The target is a DUF6922 domain-containing protein from Bacteroidota.

Target sequence: MYFGDYKNFPDVTLNPKLLWEFNLSDFDYSEMRDVVVQRVIERGWPKDWYFILNKYGVEGVKLAIKNLAYLNDKDMIFVSHQFNIPITSMKCYEKKQSVNHTGTPKHFNE

Starting antibody Fv, numbered sequentially along each chain: VH: QVQLQESGPGLVKPSQTLSLTCSFSGFSLTTGADDLGWIRQPSGKGLEWLAYISGLGSTLYNPSLKSRLTISKDTSKNQVSLKITSVTAADTAVYFCARDGRDGFDYWGQGTLVTVSS VL: DIQMTQSTSSLSASVGDRVTITCRASQRIDGQLAWYQQKPGKAVKLLIYYAGNLQSGVPSRFSGSGSGTDYTLTISSLQQEDFATYFCQQDYSKYATFGQGTKLEIK

Predicted starting complex, target first:
């Protein structure tokens, strides 16, 4: 796993800019896990990955990844490979395949 | 190819509303992955960030100018607009739009000069 | 509000020189600092992100370093095309702020 040394960095903070659209004074990181994980996948730097891995654990991050409605193809491939998640178990992959019957998006597994 | 291009009126009279458009290509502003920002630069001076709009439609404004700024997008046209009300000579600047993604403001337009003069 | 200070507004150098431009933040920014190059009539160009990472297509003579509040941009062997104005920008706060700029001129 690319950030497997995350336990060596337990005190990192998340870049607050990743969540700039939210009011952080009442933001529940537990309830909003999937949003936080998605922002780190899309825009996060190494410290942000360390933050989510320490905060949610590997299994919490994997569950969030499976639940995401959208990821671009590059990010989908990256997280599938790094977390050993079957790409067919990810909701964003399933949604992209169903759009192919009604639109222009490509099949991901090609 | 990511490209951005600003367009604006060139000359605006004091107290009027300045309207700017950013036309972009090579990316979509439809998710939280990228924001589009406006930055301005008065002649011979530094850069001042004005506003963001996200792919999800959220907006953020520079607090010193917030009451005068409105940012909006038309995702079907790949355009973002900025309006600045009640302009004065202090609003004379080159205005840039730029994409703000993982690596910061990684692509900028060439800028458009706006002069506020009677 | 995070203030970014470039204490040198203008710097003269010759082709082949090693040039260092400095930037100071008013608070710690966790290395979340970018460097930009601006030339008249050209789009602003991102050079360095996250203090030390070289943007794709930027020549390897550019490098960035620093931590906490103090950051530097270095050009190891100055070329003709490097005469420009250089800005730092903090990427830590949702409110982006820029240094005042350092103009690099031909000696």
């Amino acid at each position: 796993m690319y950030f497997g040394d995350y336990k060596n960095f337990p005190d990192v903070t998340l870049n607050p800019k990743l969540l700039w659209e939210f009011n952080l004074s009442d933001f529940d990181y537990s309830e909003m896990r999937d949003v936080v994980v998605q922002r780190v996948i899309e825009r996060g730097w190494p410290k942000d990955w360390y933050f989510i891995l320490n905060k949610y654990g590997v299994e919490g991050v994997k569950l969030a990844i499976k639940n995401l409605a959208y990821l671009n193809d590059k990010d989908m491939i990256f997280v599938s490979h790094q977390f050993n998640i079957p790409i067919t178990s990810m909701k964003c992959y399933e949604k992209k395949q169903s759009v192919n019957h009604t639109g222009t998006p490509k099949h991901f597994n090609e | 190819q990511v490209q951005l291009q600003e367009s604006g009126p060139g000359l605006v009279k004091p107290s009027q509303t300045l309207s700017l458009t950013c036309s972009f290509s090579g990316f979509s502003l439809t998710t939280g992955a990228d924001d589009l920002g406006w930055i301005r630069q008065p002649s011979g001076k530094g850069l001042e960030w004005l506003a963001y709009i996200s792919g999800l439609g959220s907006t953020l404004y520079n607090p010193s100018l917030k009451s005068r700024l409105t940012i909006s997008k038309d995702t079907s046209k790949n355009q973002v607009s900025l309006k600045i009300t009640s302009v004065t000579a202090a609003d004379t600047a080159v205005y840039f739009c730029a994409r703000d993604g993982r690596d910061g403001f990684d692509y900028w337009g060439q800028g458009t000069l706006v002069t506020v003069s009677s | 509000d995070i203030q970014m200070t470039q204490s040198t507004s203008s710097l003269s150098a010759s082709v082949g020189d090693r040039v260092t431009i400095t930037c100071r933040a008013s608070q710690r920014i966790d290395g979340q600092l970018a460097w930009y190059q601006q030339k008249p009539g050209k789009a602003v160009k991102l050079l360095i992100y996250y203090a030390g990472n070289l943007q794709s297509g930027v020549p390897s003579r550019f490098s960035g370093s620093g931590s906490g509040t103090d950051y530097t941009l270095t050009i190891s062997s100055l070329q003709q095309e490097d005469f420009a104005t250089y800005f730092c920008q903090q990427d830590y706060s949702k409110y982006a702020t820029f240094g005042q700029g350092t103009k690099l001129e031909i000696k």

All structures and binding effects here come from evaluating computer-built interfaces, and none has been measured.

The first design makes two replacements, H:G101A in the heavy chain and L:A96D in the light chain; target residues carry no prefix. H:G101, in CDR-H3, only grazes R43, and L:A96, in CDR-L3, has no steady target contact. Predicted binding is far weaker, and the model cannot place the antibody with confidence. The methyl group may crowd the loop, or the new charge may be poorly accommodated, but the two effects cannot be separated. The starting sequence remains the reference, the best design so far.

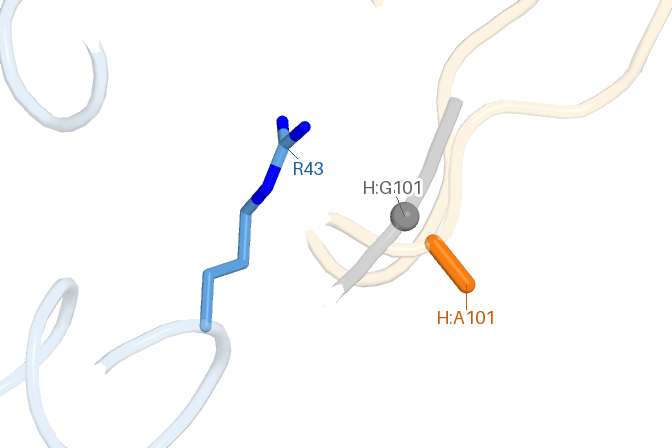
H:G101A is laid onto the earlier pose near R43, with the old residue in gray, the new one in orange and the target in blue. The close-ups each come from a single predicted structure, whose polar contacts are dashed; the text goes by what most predictions agree on, which may be fewer bonds.

The next design tries L:G31E, at a CDR-L1 glycine with no stable partner on the target. It is a better predicted binder and becomes the reference. The glutamate makes no steady contact either, although H:D35 no longer sits close to the like-charged E21. Less repulsion there could help, but no direct contact explains the gain.

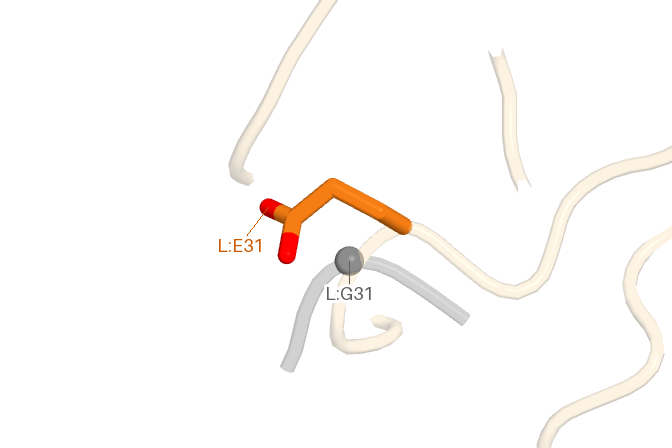
L:G31E is shown with no target residue near enough to draw.

H:D34E and H:S54N come together. H:D34, in CDR-H1, brushes R43, while H:S54, in CDR-H2, lies against the loop residues W20 and E21 and hydrogen-bonds to E21. The calculation favors the pair, and both are kept. H:E34 still only brushes R43, and H:N54 retains just the W20 contact in this model. The contacts do not account for the improvement, and neither replacement can be credited alone.

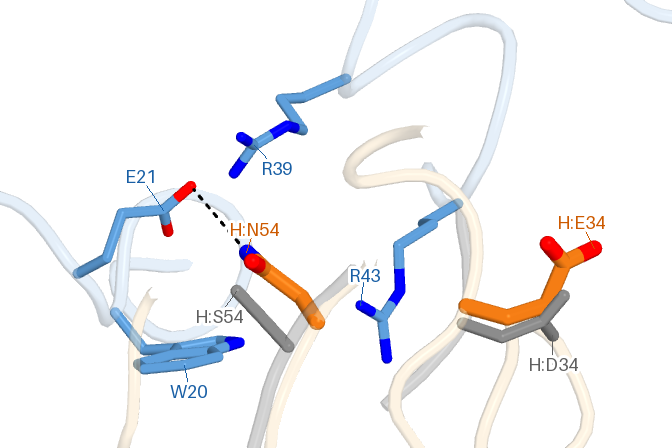
H:S54N and H:D34E are shown with W20, E21, R39 and R43.

L:K94D reverses the charge of a CDR-L3 lysine that rests on W20. By the model, this design is much less likely to bind, and it is dropped. No reliable bound arrangement emerges. Lysine has a long hydrocarbon stem that can lie along an indole ring, whereas aspartate is probably too short and polar to do so, and it adds negative charge to an already acidic binding surface.

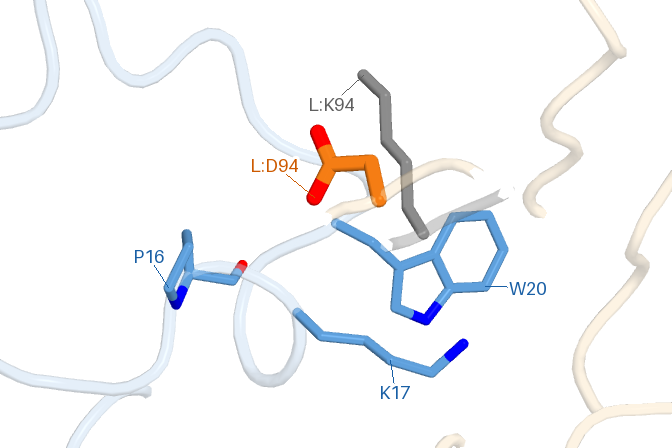
L:K94D is shown with P16, K17 and W20.

L:Q32N shortens a CDR-L1 side chain that, in the current reference, hydrogen-bonds to N15. Predicted binding is stronger, so this design takes over as the reference. The asparagine keeps the bond to N15. Elsewhere, H:Y52 gains packing and a hydrogen bond with K17, and L:Y50 reaches P46. The shorter amide may let the surrounding loops settle closer to the target.

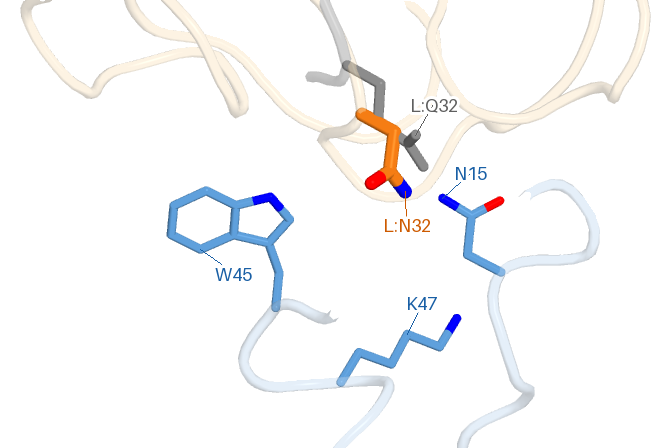
L:Q32N appears alongside N15, W45 and K47.

In CDR-L2, L:G52N adds a side chain where the glycine makes no consistent target contact. Predicted binding is about the same, and the reference keeps its glycine. The asparagine also finds no partner, which suggests that this position lies outside the working interface.

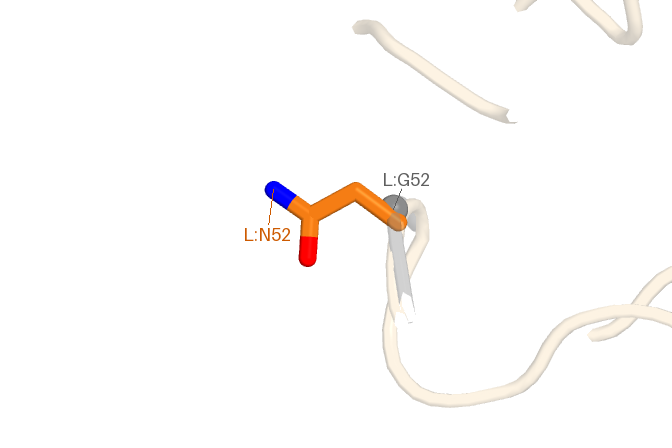
L:G52N is shown with no target residue within drawing range.

The following design combines H:D35V, H:S58Y and L:D91Y. H:D35, in CDR-H1, forms a salt bridge with R43 and both touches and hydrogen-bonds to W20. H:S58, in CDR-H2, sits against W20 and E21. L:D91, in CDR-L3, packs and forms a salt bridge with K17, and its backbone bonds to N15. The combination is a far poorer predicted binder and is set aside. H:V35 keeps only the packing against W20, H:Y58 has the same neighbors as the serine, and L:Y91 merely skims K17 and W45. Losing two salt bridges to basic residues on the target's helices is the likely cost, though each replacement's share is unknown.

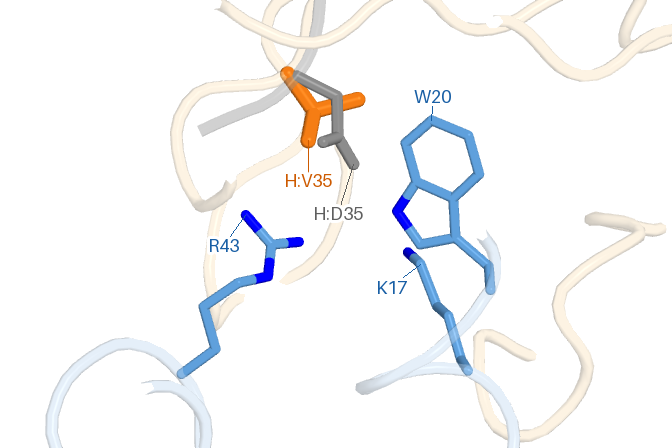
H:D35V is shown with K17, W20 and R43.

Another design brings in H:Y52K, L:Y49H and L:N53Y. H:Y52, in CDR-H2, contacts K17 and W20 and hydrogen-bonds to K17. The framework residue L:Y49 lies against W45, which L:N53 in CDR-L2 scarcely reaches. The model finds this design more likely to bind, and all three replacements enter the reference. H:K52 keeps the W20 contact but gives up K17, both L:H49 and L:Y53 pack against W45, and the backbone of H:D100 gains a hydrogen bond to R43. Fuller aromatic cover of W45 is a plausible reason, although L:N53Y is not tested alone.

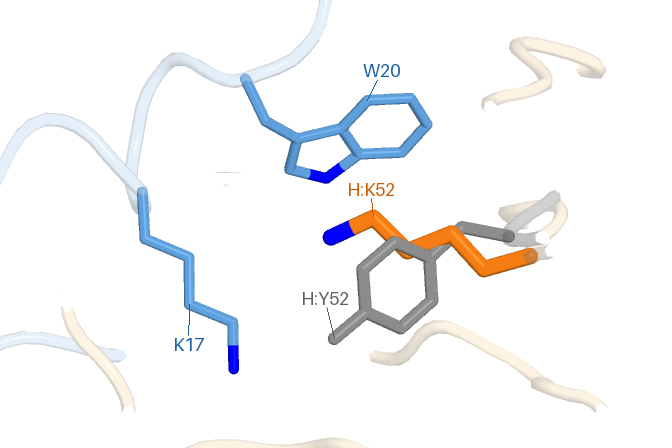
H:Y52K is shown beside K17 and W20.

H:A33V enlarges a CDR-H1 alanine that sits against the helical residue E42. Predicted binding is weaker, so the alanine stays. Valine still meets E42 and adds a backbone hydrogen bond to R43, but H:K52 now lies near the like-charged K17. The branched side chain may nudge the heavy chain into a less comfortable fit.

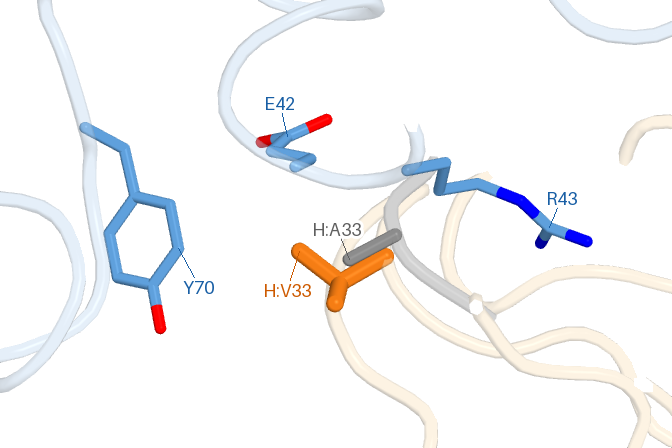
H:A33V is shown with E42, R43 and Y70.

H:S58N and L:H49Q place amides where the serine touches W20 and E21 and the histidine touches W45. The calculation has no clear preference, and the reference is unchanged. Both new residues keep those neighbors. L:Y50 gains a hydrogen bond to the backbone of K47, while the bonds from H:G32 to R43 and from H:D35 to W20 disappear, as does the packing of H:R102 against R43. These shifts may roughly offset one another.

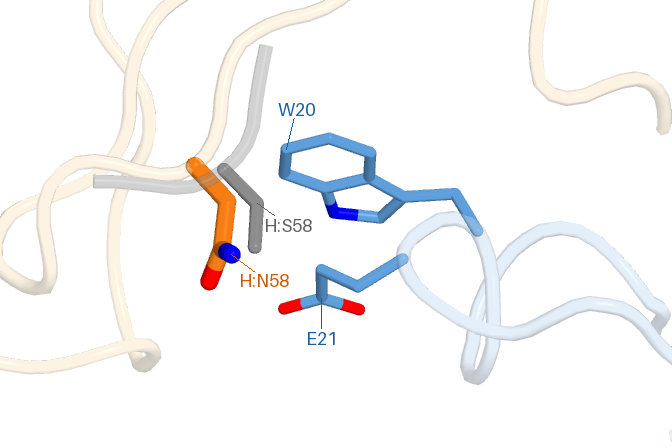
H:S58N appears next to W20 and E21.

H:D35W puts a large aromatic ring in place of the aspartate that engages both W20 and R43. It is strongly disfavored by the calculation and is discarded. The model reaches no convincing complex, so new contacts cannot be read. Tryptophan cannot form the salt bridge and is probably too bulky here. Together with the design containing H:D35V, this points to a need for a small acidic side chain.

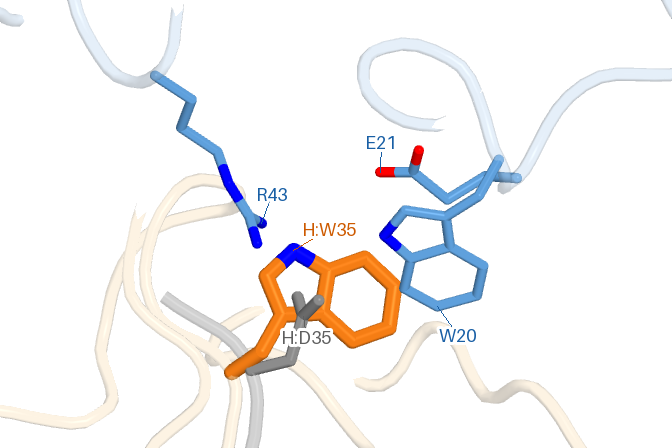
H:D35W is laid onto the earlier pose with W20, E21 and R43.

Next come H:G32P, L:E31G and L:N32Q, the latter two restoring starting residues. In the reference, the backbone of H:G32 in CDR-H1 bonds to R43, L:E31 now forms a salt bridge with K47, and L:N32 bonds to N15. The result is a poorer predicted binder, and none of the three is kept. Proline preserves the backbone bond and touches R39, and glutamine still bonds to N15, but glycine loses K47. Also gone are the links from H:N54 to E21, H:D100 to K17 and L:Y50 to P46. Undoing two previously favored replacements could explain the decline, leaving the effect of proline uncertain.

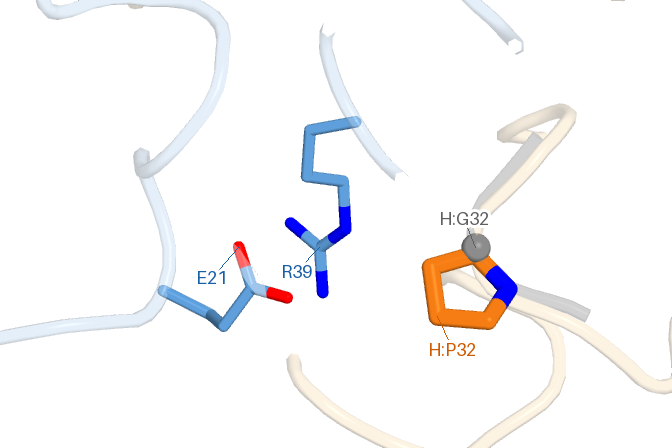
H:G32P is shown with E21 and R39.

H:A33H returns to the alanine beside E42, this time with an imidazole ring. The model rates it less likely to bind, and the reference holds. Like valine, histidine keeps the E42 contact and adds a backbone bond to R43. However, H:D100 loses its salt bridge and backbone bond to R43, H:S58 leaves E21, and H:K52 approaches both K17 and R43. Both larger residues at this position thus bring positive charges together, suggesting that extra bulk disturbs the wider interface.

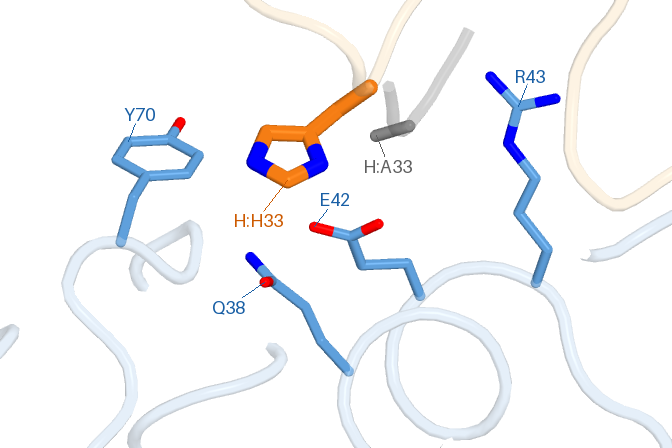
H:A33H is shown among Q38, E42, R43 and Y70.

H:G32L, H:S58M and H:R102T alter all three heavy-chain CDRs. The glycine bonds to R43 through its backbone, the serine contacts W20 and E21, and the arginine lies along R43 and W45 with a backbone bond to W45. Predicted binding is weaker, and the design is not carried forward. H:L32 loses the backbone bond and makes only glancing contacts, H:M58 loses W20, and H:A33 comes away from E42. H:T102 keeps the arginine's contacts and adds a hydrogen bond to the backbone of E42. Like charges also draw together, H:D35 with E21 and H:K52 with K17. A displaced CDR-H1 and thinner cover of W20 may be responsible, but no single replacement can be blamed.

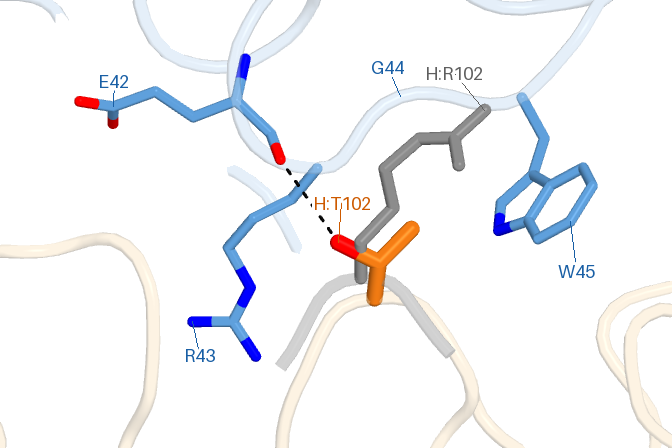
H:R102T is shown with E42, R43, G44 and W45.

H:T59I makes a CDR-H2 threonine that only grazes W20 into a hydrophobic residue. Predicted binding is essentially unchanged, and the threonine is retained. Isoleucine has the same marginal contact, so its extra nonpolar surface probably goes unused.

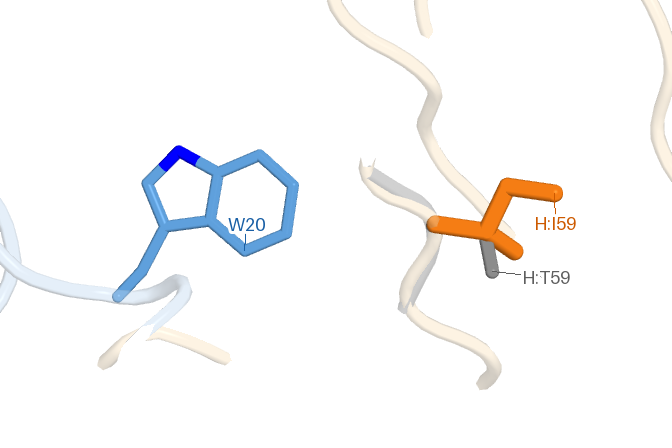
H:T59I is shown near W20.

The best design overall is the reference established by H:Y52K, L:Y49H and L:N53Y, which also carries L:G31E, H:D34E, H:S54N and L:Q32N. It is a far better predicted binder than the start, and its interface is modelled with confidence.

Final sequence: VH: QVQLQESGPGLVKPSQTLSLTCSFSGFSLTTGAEDLGWIRQPSGKGLEWLAKINGLGSTLYNPSLKSRLTISKDTSKNQVSLKITSVTAADTAVYFCARDGRDGFDYWGQGTLVTVSS VL: DIQMTQSTSSLSASVGDRVTITCRASQRIDENLAWYQQKPGKAVKLLIHYAGYLQSGVPSRFSGSGSGTDYTLTISSLQQEDFATYFCQQDYSKYATFGQGTKLEIK

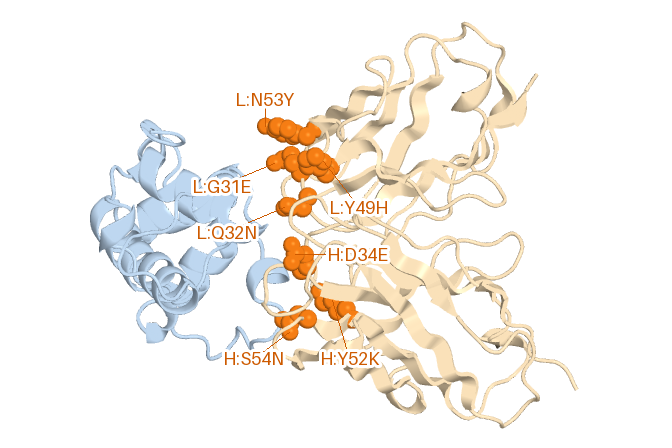
The whole final complex shows the target in pale blue and the binder in pale orange, with side chains that differ from the start as orange spheres.

The predictions favor a binder that meets this target's basic residues with acids: H:D35 at R43, H:D100 at K17 and R43, L:D91 at K17, and L:D30 and L:E31 at K47. They also favor covering two target tryptophans. W20 is surrounded by H:D35, H:K52, H:N54, H:S58, H:L60 and L:K94, a mix of compact polar groups and longer aliphatic chains. W45 is met by H:R102 and the rings of L:H49, L:Y50 and L:Y53. Small residues suit H:G32 and H:A33, against the helix bearing E42 and R43, with the clearer evidence at H:A33. A short amide suits L:N32 opposite N15, while L:Y92 lies against N15 and P16.

The calculations argue against replacing H:D35 with a hydrophobic residue, putting aspartate at L:K94, or enlarging H:A33. Removing the acid at L:D91 is also suspect, though it is tested only in combination. Replacements at the margins, such as L:G52N and H:T59I, are expected to make little difference to binding.